Q: The target is stage V sporulation protein S from Moorella, or a domain of it: MDVLKVSASTDPSKLSGAISAVVRGSGEVAVTAMGAQAVFNAVRGIAIARGRALVEGSDFDVKFMFRPLRLDGGDRERSAIKFVVKKVDAAAE

The starting minibinder is: QEINPEAFKLMREVAKKAIKESKDPDVEEDERLSPEELIELMAELGVLLNNPKTKEERKRYIEAGVKAAKEVIKELGQ

The two are predicted to dock like this:
Amino acid sequence: MDVLKVSASTDPSKLSGAISAVVRGSGEVAVTAMGAQAVFNAVRGIAIARGRALVEGSDFDVKFMFRPLRLDGGDRERSAIKFVVKKVDAAAE
Amino acid sequence: QEINPEAFKLMREVAKKAIKESKDPDVEEDERLSPEELIELMAELGVLLNNPKTKEERKRYIEAGVKAAKEVIKELGQ
Repeated sequence: MDVLKVSASTDPSKLSGAISAVVRGSGEVAVTAMGAQAVFNAVRGIAIARGRALVEGSDFDVKFMFRPLRLDGGDRERSAIKFVVKKVDAAAE
Repeated sequence: QEINPEAFKLMREVAKKAIKESKDPDVEEDERLSPEELIELMAELGVLLNNPKTKEERKRYIEAGVKAAKEVIKELGQ
């Protein structure tokens, strides 16, 4: 599964394009972010991409989880968030 | 239908983490969210994780996200 890394400086509109491209090709993508601003950018990018998918008749199933990450050899730990985005058909139910 | 309980729990965890990072001296200021940005984040998460089918559901999930953000800000940000 492809992984897109998101930073505090990531443009959510550009990220949404990358998400859409990967999901169109393989049906799924992981998006990872560390720090609150990066998470905000990730969520916005996923939301924009989902909007495009809905127009095209598909939707996303999105899960997320916290991942601990040690910086520079382990004295400091920061949590990362991993979003797993999977293309699904628009809800029939 | 109201917000998925598992999604709501994770949304609150994201909000709590963002607030703790705003107080962490080792976190750069541009990596922090303002209270307004946190509210926007939680509103977007509410929609994203609950996949609303109607305009009424979308509004309800946005409001739930905003409410959750405000509650966490009040609990930890005072």

A: Every structure and change in binding described here comes from a computational model, not from observation.

Q: Binder E21, in helix 1, hydrogen-bonds to the backbone of target A36, while binder K53, in a loop, has no steady partner. Does E21S+K53E improve the fit?

A: No, predicted binding worsens, and the mutant cannot be placed with confidence. Serine may be too short to reach A36, though the charge reversal at 53 could also matter. The starting design remains the reference.

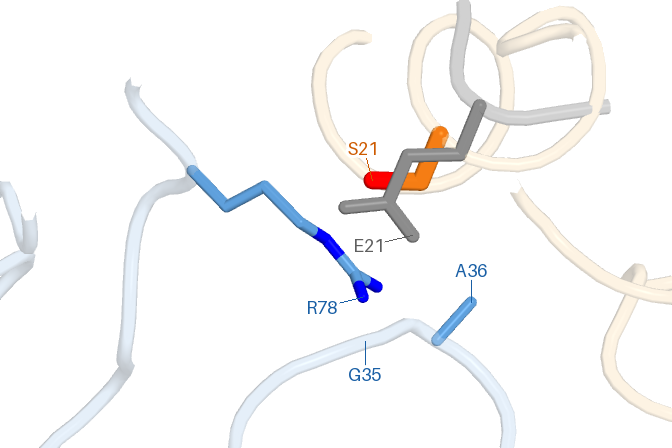
E21S near target G35, A36 and R78, with the mutant overlaid on the earlier pose; old side chains are gray, new ones orange and target residues blue. Throughout, dashed lines are the polar contacts of just the one model drawn; the text goes by what most predictions agree on, which may be fewer bonds.

Q: Binder N51, in a loop, hydrogen-bonds to target R50. Would you expect N51R to help?

A: Yes, it should help. The arginine forms a salt bridge with target D59, so its reach and positive charge probably suit this spot. Binder L48 also gains contact with target A47 and R50, though binder E44 loses its salt bridge to target R44. This mutant becomes the reference.

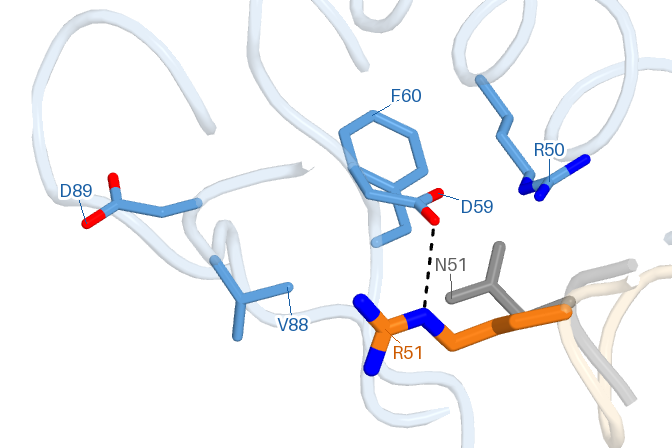
N51R with target R50, D59 and F60.

Q: In helix 1, binder L10 rests on target F64 and F66, and binder E13 on F66. What happens with L10M+E13Q?

A: Binding probably improves. M10 lies against F64 and Q13 against F66, while binder K17 gains a hydrogen bond to the backbone of target S79. Flexible methionine and uncharged glutamine may suit this aromatic patch, but their contributions cannot be separated. Both join the reference.

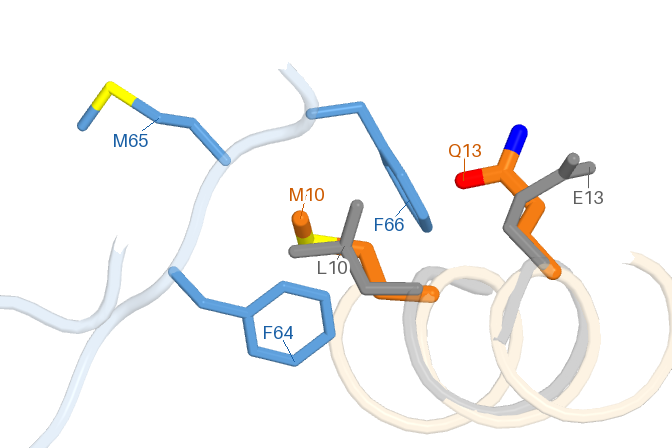
L10M+E13Q with target F64, M65 and F66.

Q: Binder E37, in helix 2, leans against target F40. Verdict on E37L?

A: Strongly detrimental, by prediction. Leucine still meets F40, while binder L48 loses touch with target V43. The contacts hardly explain so large a drop, but an aromatic neighbor need not call for a hydrophobic side chain. E37 stays.

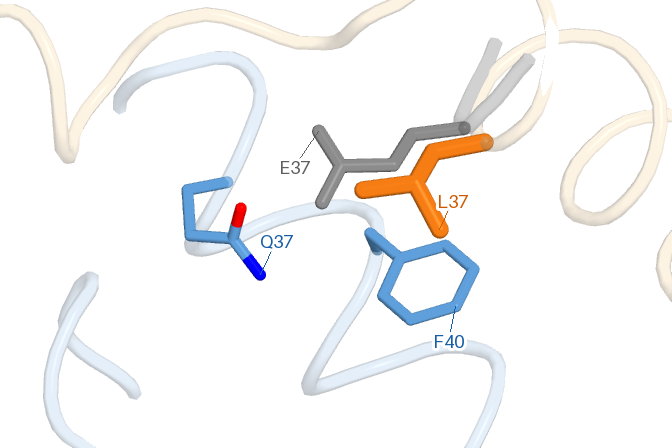
E37L with target Q37 and F40.

Q: Binder E31, in the loop after helix 1, forms a salt bridge with target R78, and binder E37 meets target F40. Does E31N+E37M improve complementarity?

A: No, modelled binding worsens. M37 keeps the F40 contact, but N31 only grazes target A8, A36 and Q37. Losing the salt bridge is a plausible cost, as is another hydrophobic residue at 37. Neither swap is kept.

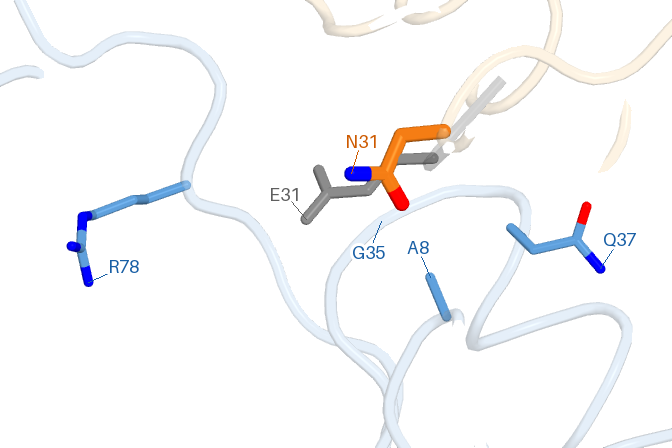
E31N with target A8, Q37 and R78.

Q: Binder E21 pairs with target R78 as well as the A36 backbone, and binder E40, in helix 2, touches target F40. Should E21F+E40D help engagement?

A: No, it should hinder it. F21 lies against target G35, A36, V39 and S79, but its ring cannot replace glutamate's polar bonds. The shorter D40 has no steady partner, and binder V14 loses target F66 and I81. Either swap could be responsible, and the reference stands.

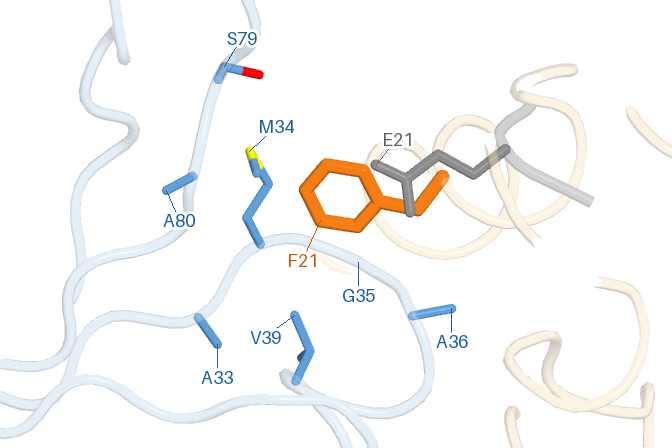
E21F with target G35, A36, V39 and S79.

Q: Binder D24, in a loop, makes a salt bridge with target R76. Binder L48, in helix 2, nestles among target V43, I46, A47 and R50. What happens with D24Y+L48F?

A: Binding probably deteriorates sharply, and no reliable pose emerges. Phenylalanine may crowd the leucine's site, and tyrosine gives up the charge that pairs with R76. Both are discarded.

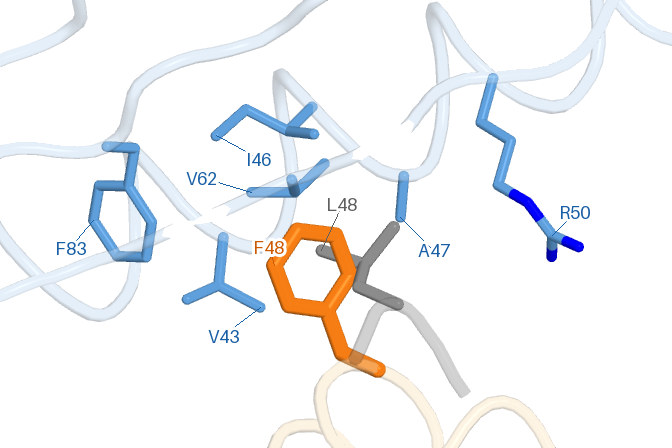
L48F with target V43, I46, A47 and R50.

Q: In helix 2, binder V47 brushes target R50, and binder L49 sits against target V62 and F64. Verdict on V47W+L49F?

A: Highly detrimental in the model, which cannot settle on a bound arrangement. The added aromatic bulk may stop the helix from lying against the target, though neither swap is tested alone. The reference is unchanged.

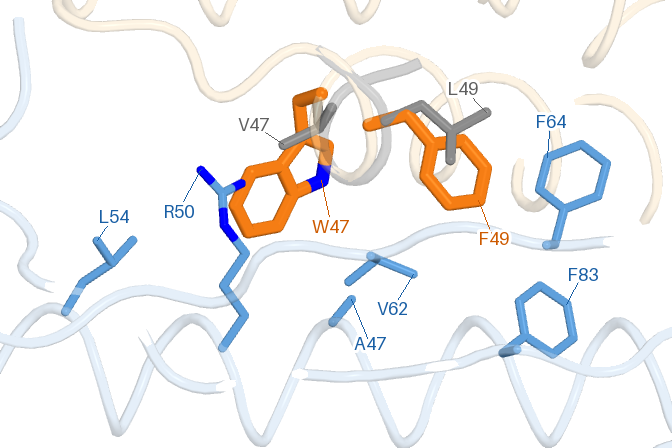
V47W+L49F with target R50, V62 and F64.

Q: Binder M10 touches target F64, and binder E44, in helix 2, lies by target R44. Does M10Y+E44Y improve the fit?

A: No, predicted binding is far worse. Y10 still meets F64, and Y44 spreads over target V43, R44 and A47. However, the salt bridges from binder E21 to target R78 and binder D26 to target R76 disappear. The rings may shift the binder enough to disturb those pairs. Neither is kept.

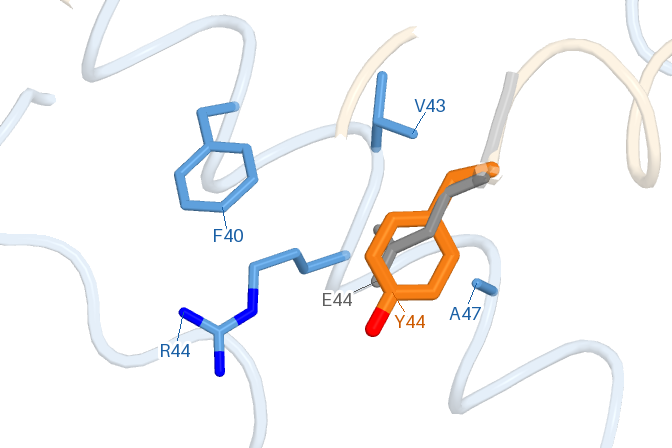
E44Y with target V43, R44 and A47.

Q: With binder M10 on target F64, and binder L48 against target V43, I46, A47 and R50, would you expect M10I+L48V to help?

A: No, it should hinder engagement greatly. I10 retains F64, while V48 touches target I46, A47 and V62 but loses V43 and R50. Valine may underfill the site, and both new residues branch close to the backbone, which helices tend to disfavor. M10 and L48 stay.

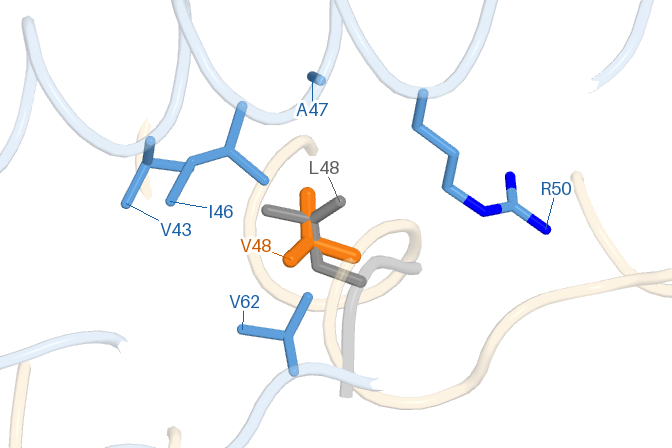
L48V with target V43, I46, R50 and V62.

Q: Binder L45, in helix 2, presses against target F64, and binder P52, in a loop, skims target R50. What happens with L45A+P52T?

A: Binding probably falls steeply, and the mutant's placement is uncertain. Alanine may leave a hollow in the hydrophobic interface, and removing proline may loosen the loop. The reference stands.

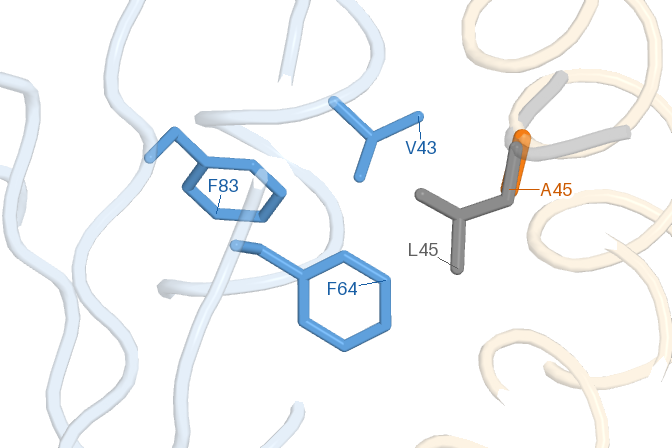
L45A with target V43, F64 and F83.

Q: Binder V14, in helix 1, contacts target F64, F66 and I81, and binder L45 contacts F64. Verdict on V14M+L45V?

A: Detrimental, as computed. M14 trades F66 for target F83, V45 touches target V43 instead of F64, and binder E21 loses its salt bridge to target R78. Shape seems to matter here as well as hydrophobicity, though either swap could be the cause. Neither is adopted.

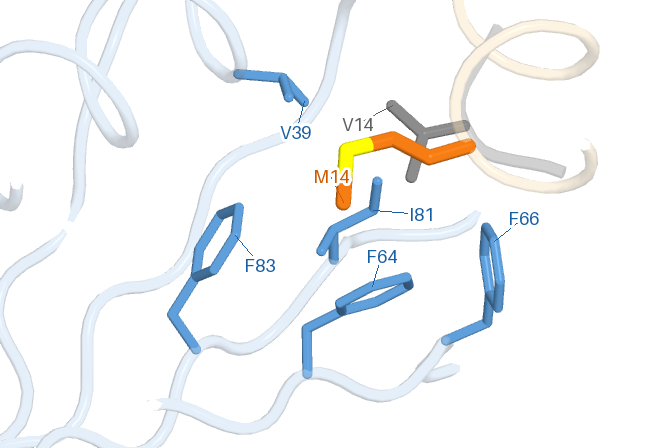
V14M with target F64, F66, I81 and F83.

Q: Binder R32, in a loop, makes only glancing contact with target Q37. Does R32K improve complementarity?

A: Yes, predicted binding improves. Lysine is just as loosely engaged, but neighboring binder E31 gains a backbone hydrogen bond with target A36. Binder K17 also ends up near the like charge of target R78. Any benefit is probably indirect, perhaps through the loop's shape. This mutant is the new reference.

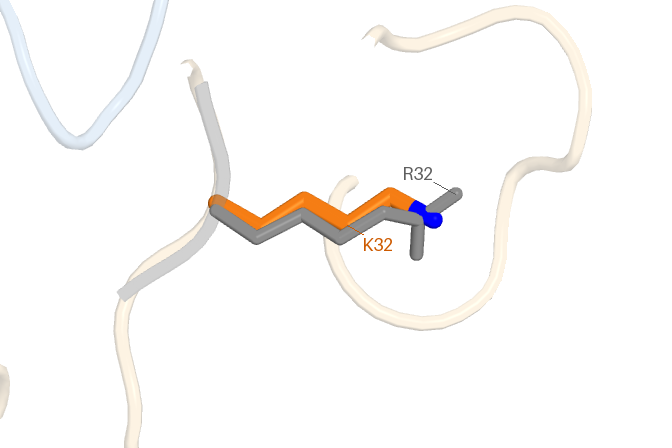
R32K, with no target residue close enough to be drawn.

Q: In this reference, binder E44 lightly touches target V43, R44 and A47. Would you expect E44I to help?

A: No, predicted engagement seems about the same. Isoleucine settles against V43 while binder L48 loses that contact, so gain and loss may cancel. E44 is retained.

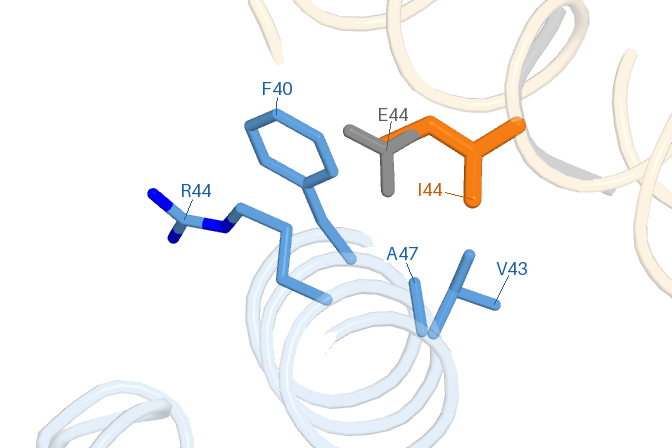
E44I with target V43, R44 and A47.

Q: Binder D30, in a loop, just grazes target A8 and Q37. What happens with D30K?

A: Binding probably deteriorates. Lysine grazes the same residues, but binder K17 loses its hydrogen bond to the backbone of target M34, and binder V14 loses target I81. Positive charge may be unwelcome in a loop that faces target R76 and R78, although the local contacts do not show this. D30 stays.

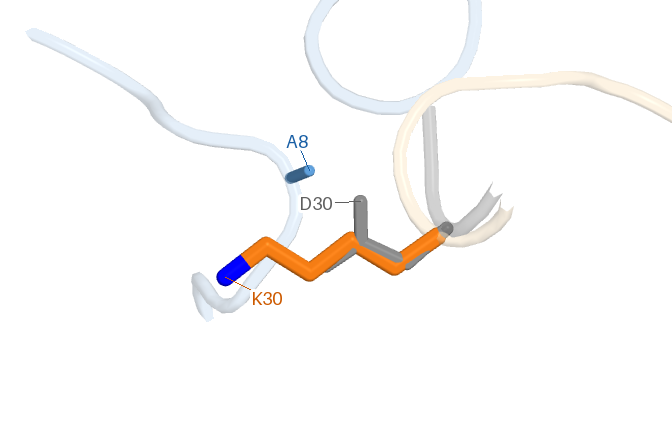
D30K with target A8.

Q: Binder L76, in helix 3, has no lasting contact with the target. Verdict on L76F?

A: Detrimental, the model predicts. Phenylalanine makes no steady contact either, yet binder K17 loses target I81 and its hydrogen bond to the S79 backbone. The larger ring might alter how the binder's own helices fit together. The swap is dropped.

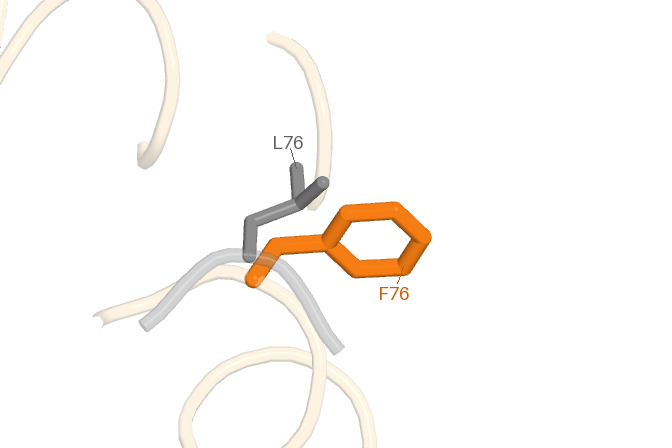
L76F, with no target residue near enough to be shown.

Q: Which design comes out best?

A: The one carrying L10M+Q13's pairing from the L10M+E13Q mutant, along with R32K and N51R. It has a confidently modelled interface and is predicted to bind far better than the start: QEINPEAFKMMRQVAKKAIKESKDPDVEEDEKLSPEELIELMAELGVLLNRPKTKEERKRYIEAGVKAAKEVIKELGQ

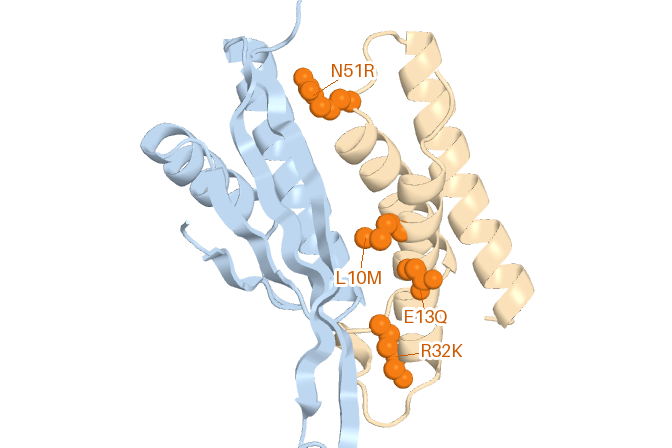
The final complex, with the target pale blue, the binder pale orange and the side chains that differ from the start as orange spheres.

Q: What does this target want from a binder?

A: The predictions favor a closely fitted hydrophobic center. Binder M10, Q13 and V14 cover the patch formed by target F64, F66 and I81. Leucines at binder 33, 41, 45, 48 and 49 cover the surface running from target F40 and V43 to V62 and F64. Mutants that enlarge or shrink these side chains at 45, 48 or 49 all fare worse, though always with a second swap present.

Around that center, the model favors matched charges: binder E21 and E31 for target R78, binder D24 for target R76, and binder R51 for target D59. Binder K17, E21 and E31 also hydrogen-bond to the target's backbone. Lysine is preferred to arginine at binder 32, and 44 accepts glutamate or isoleucine.

The predictions argue against leucine at binder 37, lysine at 30 and phenylalanine at 76, and, less cleanly, against removing the acids that pair with target arginines or adding aromatic bulk at the interface.